Design review of a nanobody against a head decoration protein

The target was a head decoration protein from Eubacteriales.

Target sequence: MPLLDTLKYDNLFAGDFDVITEEITIDVSQTIKRGDVLKKTAGKFGRPAAVLITADVVVIASEDITTDGATTVKSIGYKTGWFNQFAMRFGGASTADDNHDILAEKAIYLTKTQKQ

Starting nanobody, numbered sequentially along the chain: QVQLVESGGGLVQAGGSLRLACIASGRTSDIKSAAWFRQAPGKEREFVAAINWKIGFTYYGESVKGRFTISRDNAKNTVYLQMNRLKPEDTAVYFCAADKSPNLPRLYYGEADFWGQGTQVTVSS

Here is the predicted structure of the unmutated complex.
């Protein structure tokens, strides 16, 4: 079975919960894909190194972005919503399950299935 | 553990407003989310609205969006449902629910750890 059907469709949103957006600054030296969990450090967003904790400020990346070691990039992050966890990446070796409850406290809801 | 008591139900003319309250007692620190449901005679229970306890994120059923507002007062352990522009089809027993998970999709699908006994709302034409 080819993986192409899932790769051809943007299935990041799993339901119709309100999506609040925020303009964000992407840190240097980042390789980001749409659906990545991003954590704020010193005013800039990047991929987390590990599972999130309650104190983290996070968004979900809205687009693919690569930054070099010198230049930051402006983008849009999703602060809330109902997301397909299979379209996402999490920090370090952590999984959707590891981050599920922390993200739900921030109104970022993960699911394995689309809303019917 | 957690007890939920609804109040504020009653008889109201179409076009009117009503405010329901749901007071939680017991181990209220367990509550991470809350919701309202309703059930008319002979019909299945219908999701009305849900709220994340800590940050106040909300979600509404399509039939009530724009007319009803869910809110909470964490200091009073109370969840409210402000119902405006009421219609005869809003007539139902309204149930408060609360959950130990902050995951609002659970509530949307009708899963909750704690339930109230319900309060009757009747909208006359």
């Amino acid at each position: 079975m080819p993986l192409l059907d899932t790769l051809k469709y943007d299935n990041l949103f799993a339901g119709d919960f309100d999506v609040i957006t925020e303009e964000i600054t992407i840190d240097v030296s980042q390789t980001i894909k749409r659906g990545d969990v991003l954590k704020k450090t010193a005013g800039k967003f990047g991929r987390p190194a590990a599972v999130l904790i309650t104190a983290d400020v996070v968004v979900i990346a809205s687009e693919d972005i690569t930054t070099d070691g010198a230049t930051t990039v402006k983008s849009i992050g999703y602060k809330t919503g109902w997301f397909n966890q299979f379209a996402m990446r999490f920090g370090g070796a952590s999984t959707a399950d590891d981050n599920h409850d922390i993200l739900a406290e921030k109104a970022i809801y993960l699911t394995k299935t689309q809303k019917q | 553990q957690v007890q939920l008591v609804e109040s504020g139900g009653g008889l109201v003319q179409a076009g009117g407003s009503l405010r329901l309250a749901c007071i939680a007692s017991g181990r209220t620190s367990d509550i991470k989310s809350a919701a309202w449901f309703r059930q008319a005679p002979g019909k299945e229970r219908e999701f009305v609205a849900a709220i994340n306890w800590k940050i106040g994120f909300t979600y509404y059923g399509e039939s009530v969006k724009g007319r009803f507002t869910i809110s909470r007062d964490n200091a009073k352990n109370t969840v409210y449902l402000q119902m405006n522009r009421l219609k005869p089809e809003d007539t139902a027993v309204y149930f408060c629910a609360a959950d130990k998970s902050p995951n609002l999709p659970r509530l949307y699908y009708g899963e909750a750890d704690f339930w109230g006994q319900g309060t009757q709302v009747t909208v006359s034409s």

All structures here were predicted, and every binding outcome was computed from them rather than measured.

The first variant put F57R, Y59R and Y108R into the binder. F57 had rested on target F17, D18, T80, A107 and Y109, Y59 had touched target F17 and hydrogen-bonded to D16 and K115, and Y108 had met target W82 and K115. Binding was predicted to be compromised. No reliable pose emerged, perhaps because three positive charges suited this partly aromatic surface poorly.

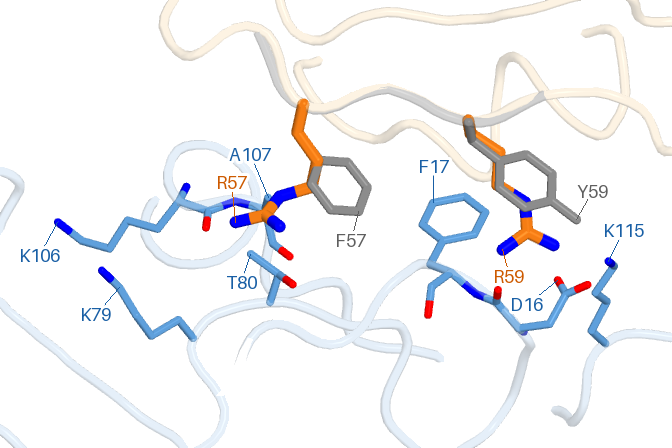
F57R and Y59R laid onto the earlier pose near target D16, F17 and A107, with old side chains gray, new ones orange and target residues blue. Throughout, dashed lines are the polar contacts of just the one model drawn; only those that persist from model to model count as bonds in the text.

Y59L alone replaced the binder tyrosine that bonded to target D16 and K115. The target was expected to be held more weakly. The binder could not be placed with confidence, but leucine's inability to make those side-chain hydrogen bonds offered a plausible reason.

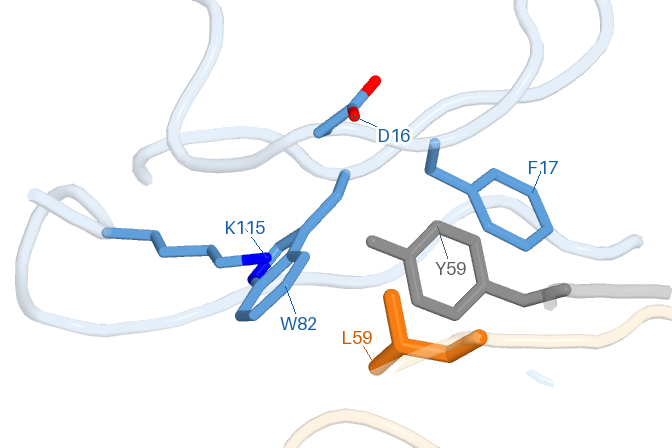
Y59L beside target D16, F17, W82 and K115.

F57M and N103Q changed the binder's ring near target F17 and A107 and its contact with target H100. The predicted consequence for complex formation was a loss. Without a dependable pose, the cost of removing the ring could not be separated from that of lengthening the amide.

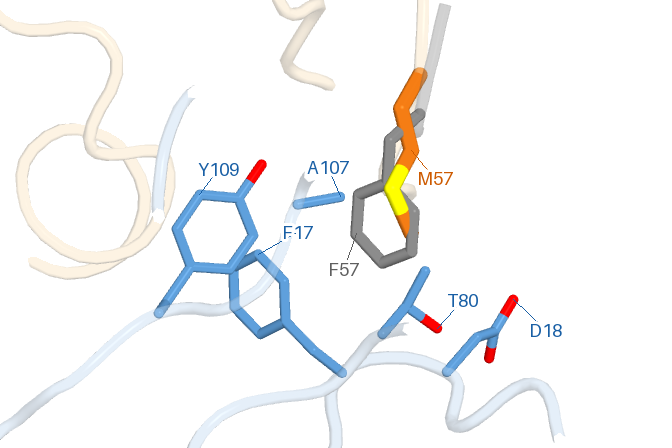
F57M among target F17, D18, T80, A107 and Y109.

Y59T and P105G replaced the partner of target D16 and K115 and the proline lying against target F17, W82 and Y109. This binder likely ranked below the starting design. Its placement was uncertain; both mutations removed packing surface, and glycine may also have loosened CDR3.

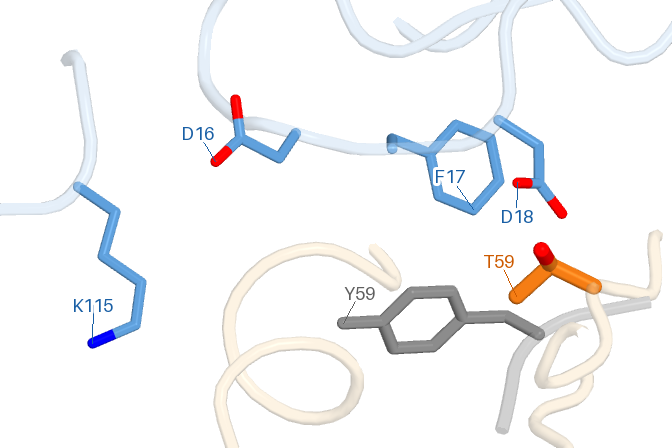
Y59T near target D16, F17, D18 and K115.

P105Y changed only that proline, beside target F17, W82 and Y109. The computed verdict was greatly reduced binding. No convincing complex formed, suggesting that the site favored proline's compact shape or backbone restraint over another aromatic ring.

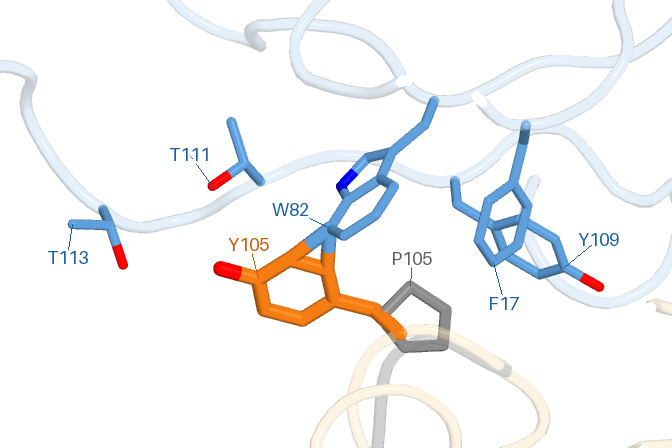
P105Y with target F17, W82, Y109 and T111.

L104E introduced an acid where the binder's leucine had touched target F17 and Y109. Engagement was predicted to be severely impaired. The pose was unresolved, although burying a charge against aromatic rings would probably be costly.

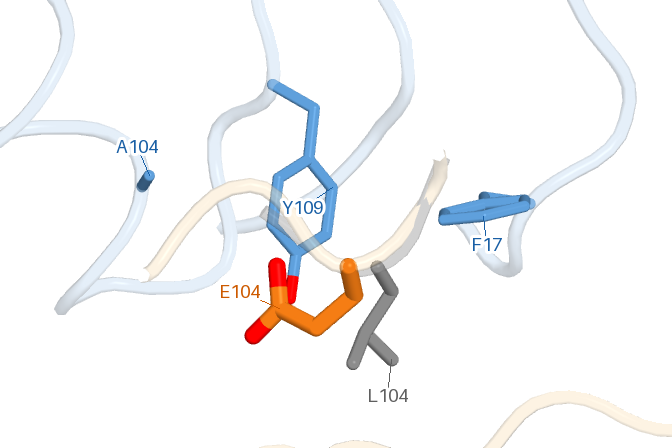
L104E laid onto the earlier pose beside target F17, A104 and Y109.

Y59K and Y109F altered two binder tyrosines, the first bonded to target D16 and K115, the second resting on target W82. Predicted binding improved, making this the best design so far. K59 formed a salt bridge with target D16, hydrogen-bonded to its backbone and touched F17. Binder F109 stayed on W82, while binder Y108 gained contact with target F17. The charge pairing may have helped, but neither mutation was tested alone here.

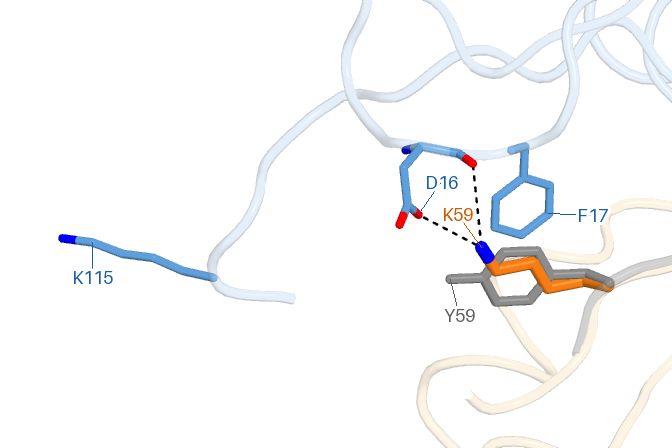
Y59K facing target D16, F17 and K115.

On that background, P102A replaced a CDR3 proline touching target A104 and E105. The target was expected to be held much more tightly, and the mutation was kept. Alanine preserved both contacts, and binder K32 gained a salt bridge to target E105. Freeing the backbone may have let the loop settle better against this helix.

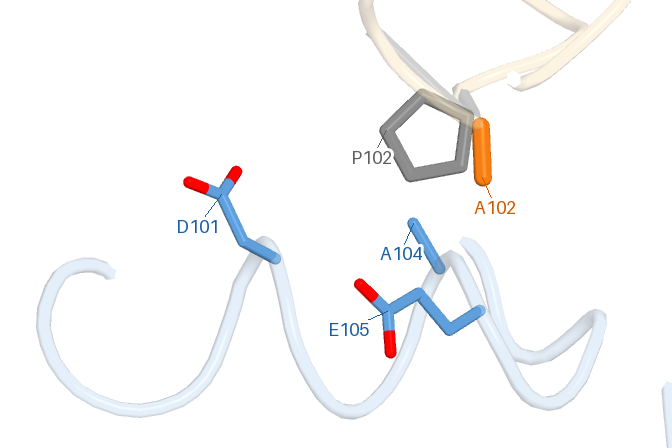
P102A beside target D101, A104 and E105.

N103Y, L104R and P105M rewrote the binder stretch covering target H100, F17, W82 and Y109. The modelled result was a large loss in binding. No trustworthy pose remained; adding charge at 104 and removing the proline echoed earlier losses, though neither could be singled out.

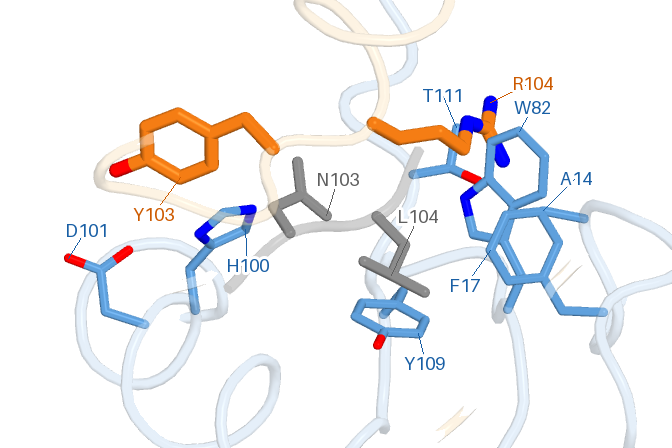
N103Y and L104R laid onto the earlier pose near target F17, H100 and Y109.

N52D and K59Y changed an asparagine that only grazed target A104, E105 and Y109, and the lysine paired with target D16. The variant likely ranked far below the best design so far. Y59 traded the salt bridge for its original hydrogen bonds, and binder Y108 moved from target F17 to K115. Losing a positive charge while adding an acid near target E105 may have hurt in this pose.

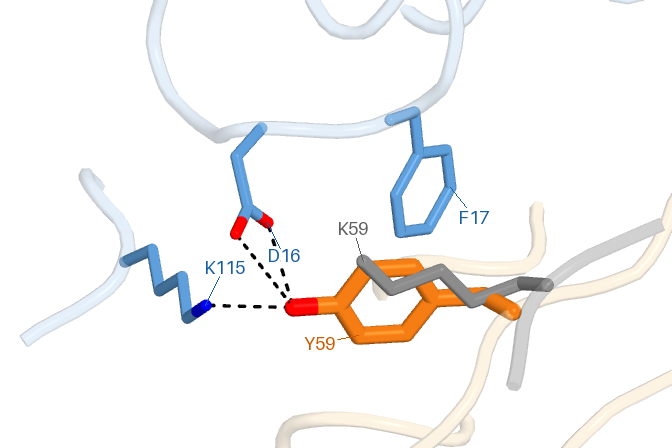
K59Y with target D16, F17 and K115.

A34S and I55M changed a CDR1 residue with no stable target contact and a CDR2 residue resting on target K106 and A107. The predicted verdict was reduced binding. S34 made no lasting contact either, and M55 merely brushed target E105, so the lost isoleucine packing was a possible cause.

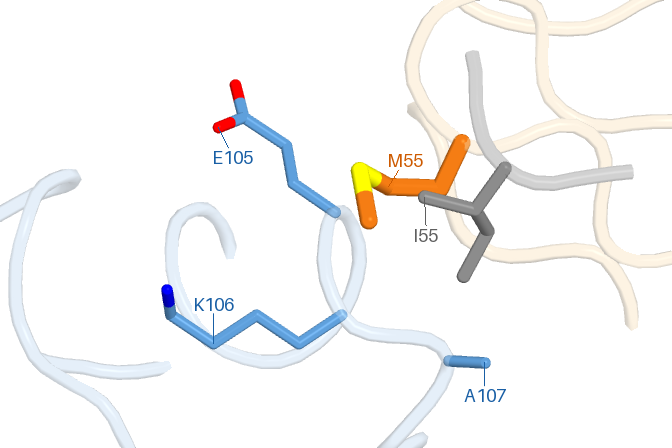
I55M near target E105, K106 and A107.

N52D, I55M and K59Y were then combined, replacing the binder's light contact around target E105, its packing on K106 and A107, and its salt bridge to D16. Engagement was predicted to be greatly enhanced, and all three were carried forward. The pose shifted: binder N103 now hydrogen-bonded to target H100 and the L110 backbone and touched target Y109. Binder Y59 bonded to target D16 and K115 and reached W82, while binder F57 left target D18, T80 and Y109. D52 and M55 made little or no contact. Only I55M distinguished this from the N52D and K59Y variant, so methionine apparently helped indirectly in this combination, perhaps by permitting the shift.

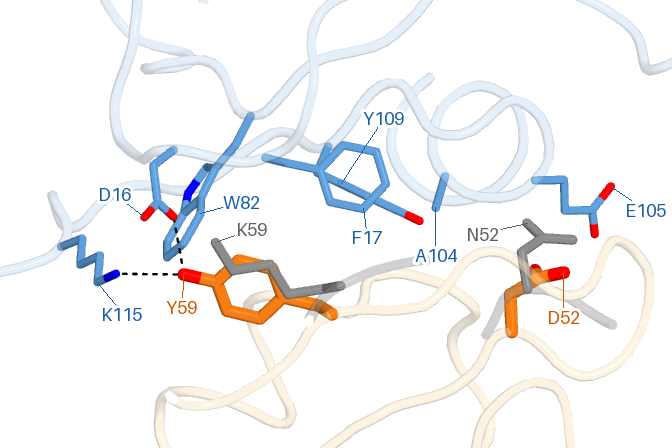
K59Y and N52D with target D16, F17, W82, E105 and K115.

F109Y restored a hydroxyl to the binder ring that now lay against target W82, T111 and T113. Computed binding declined. Tyrosine kept only W82, and the bridge from binder K32 to target E105 disappeared. The hydroxyl may have kept the ring from seating against the threonines.

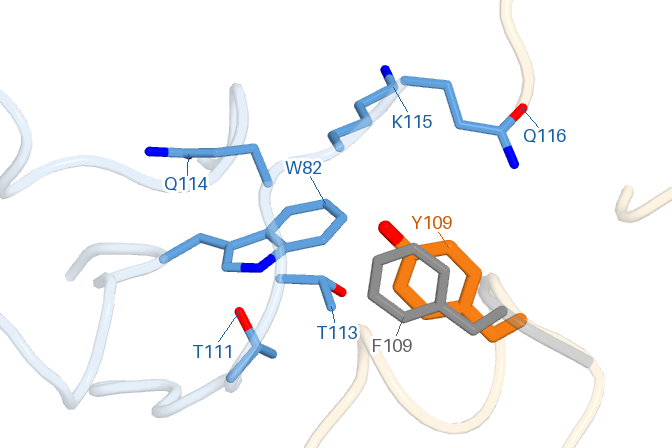
F109Y beside target W82, T111 and T113.

F57Y, A102R and Y108F changed the binder's contacts with target F17 and A107, A104 and E105, and W82 and K115, respectively. A much weaker hold on the target was predicted. Y57 left F17 and hydrogen-bonded to the target E105 backbone, while F108 kept its partners. Binder R102 and K54 formed salt bridges to E105 in place of K32, and binder N103 lost target Y109. The new polar contacts apparently did not repay those displaced.

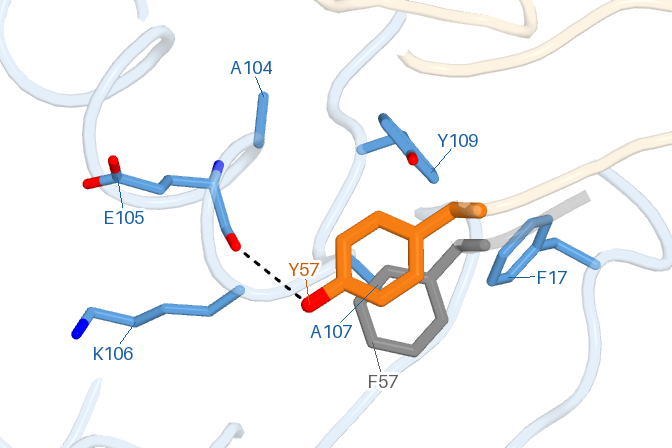
F57Y among target F17, E105, K106 and A107.

Y59R, L104Q and Y108M replaced the binder's hydrogen-bonding tyrosine at target D16 and K115, its leucine on target Y109 and its ring on target W82 and K115. The expected consequence was a large loss in complex formation. No pose was credible, possibly because so much aromatic and nonpolar surface went at once.

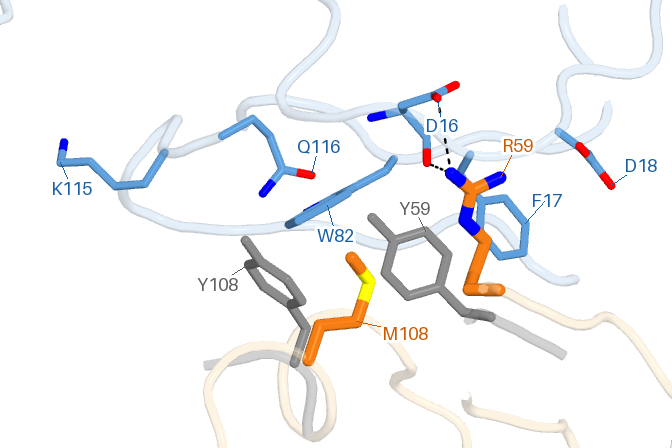
Y59R and Y108M near target D16, F17, W82 and K115.

Y59F, S101T and N103M came together. Binder Y59 had bonded to target D16 and K115, S101 had skimmed target H100 and D101, and N103 had bonded to target H100 and L110. This binder likely ranked far below the best design so far. F59 and M103 still packed against the target but made none of those hydrogen bonds, T101 had no steady partner, and neighboring CDR3 contacts thinned. Packing alone seemed a poor substitute for the polar anchors.

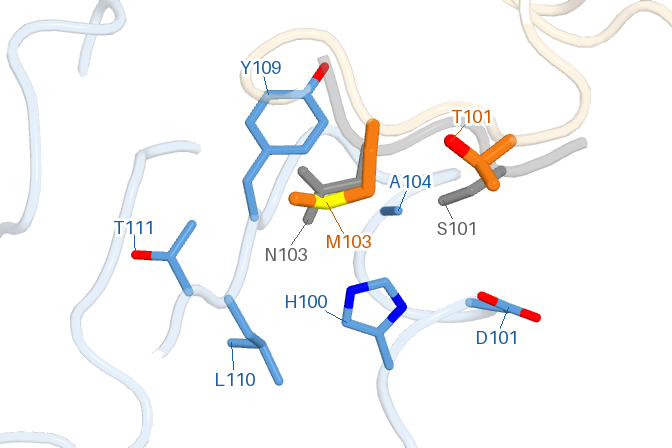
N103M and S101T with target H100, D101, Y109 and L110.

P105L replaced the proline now seated on target W82, Y109 and T111. The modelled verdict was sharply reduced binding. Leucine kept the aromatic contacts but lost T111. Binder A102 also left target A104, and binder N103 lost its packing on target H100 and its bond to L110, suggesting that proline organized the surrounding loop.

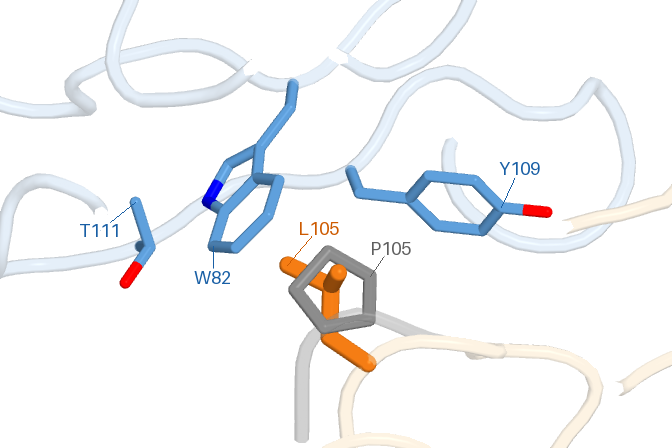
P105L against target W82, Y109 and T111.

N103F, L104I and P105I altered the binder segment bonded to target H100 and L110 and lying on target W82, Y109 and T111. Engagement was expected to be badly impaired. No settled pose was found, plausibly because the hydrogen-bonding amide and the rigid proline were both gone.

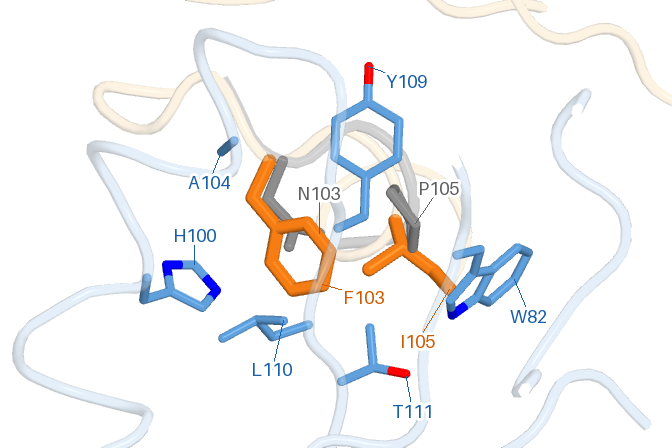
N103F and P105I laid onto the earlier pose near target W82, H100, Y109 and L110.

The best design overall carried N52D, I55M, P102A and Y109F, with position 59 back at tyrosine. It had a confidently modelled interface and was predicted to bind far better than the start.

Final sequence: QVQLVESGGGLVQAGGSLRLACIASGRTSDIKSAAWFRQAPGKEREFVAAIDWKMGFTYYGESVKGRFTISRDNAKNTVYLQMNRLKPEDTAVYFCAADKSANLPRLYFGEADFWGQGTQVTVSS

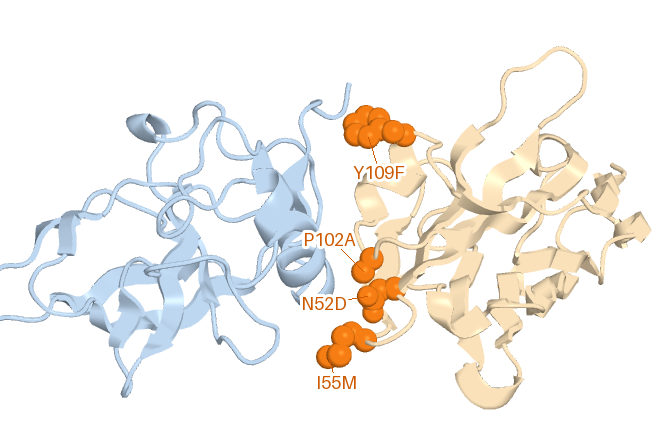
The whole final complex, with the target pale blue, the binder pale orange and side chains that differ from the start as orange spheres.

The predictions favored a binder that covered target F17, W82 and Y109 with aromatic and nonpolar side chains: F57, L104, Y108, phenylalanine rather than tyrosine at 109, and especially the rigid P105. Around that patch they favored polar anchors, with binder Y59 bonding to target D16 and K115, binder N103 to target H100 and the L110 backbone, and binder K32 pairing with target E105. Lysine also served at 59 in the earlier pose. A small alanine at 102 suited the target helix, while D52 and M55 were favored only together, alongside Y59. The predictions argued against replacing P105, putting charge at 104 or leucine at 59, and against combinations that swapped interface rings for arginine or stripped N103 of its hydrogen bonds.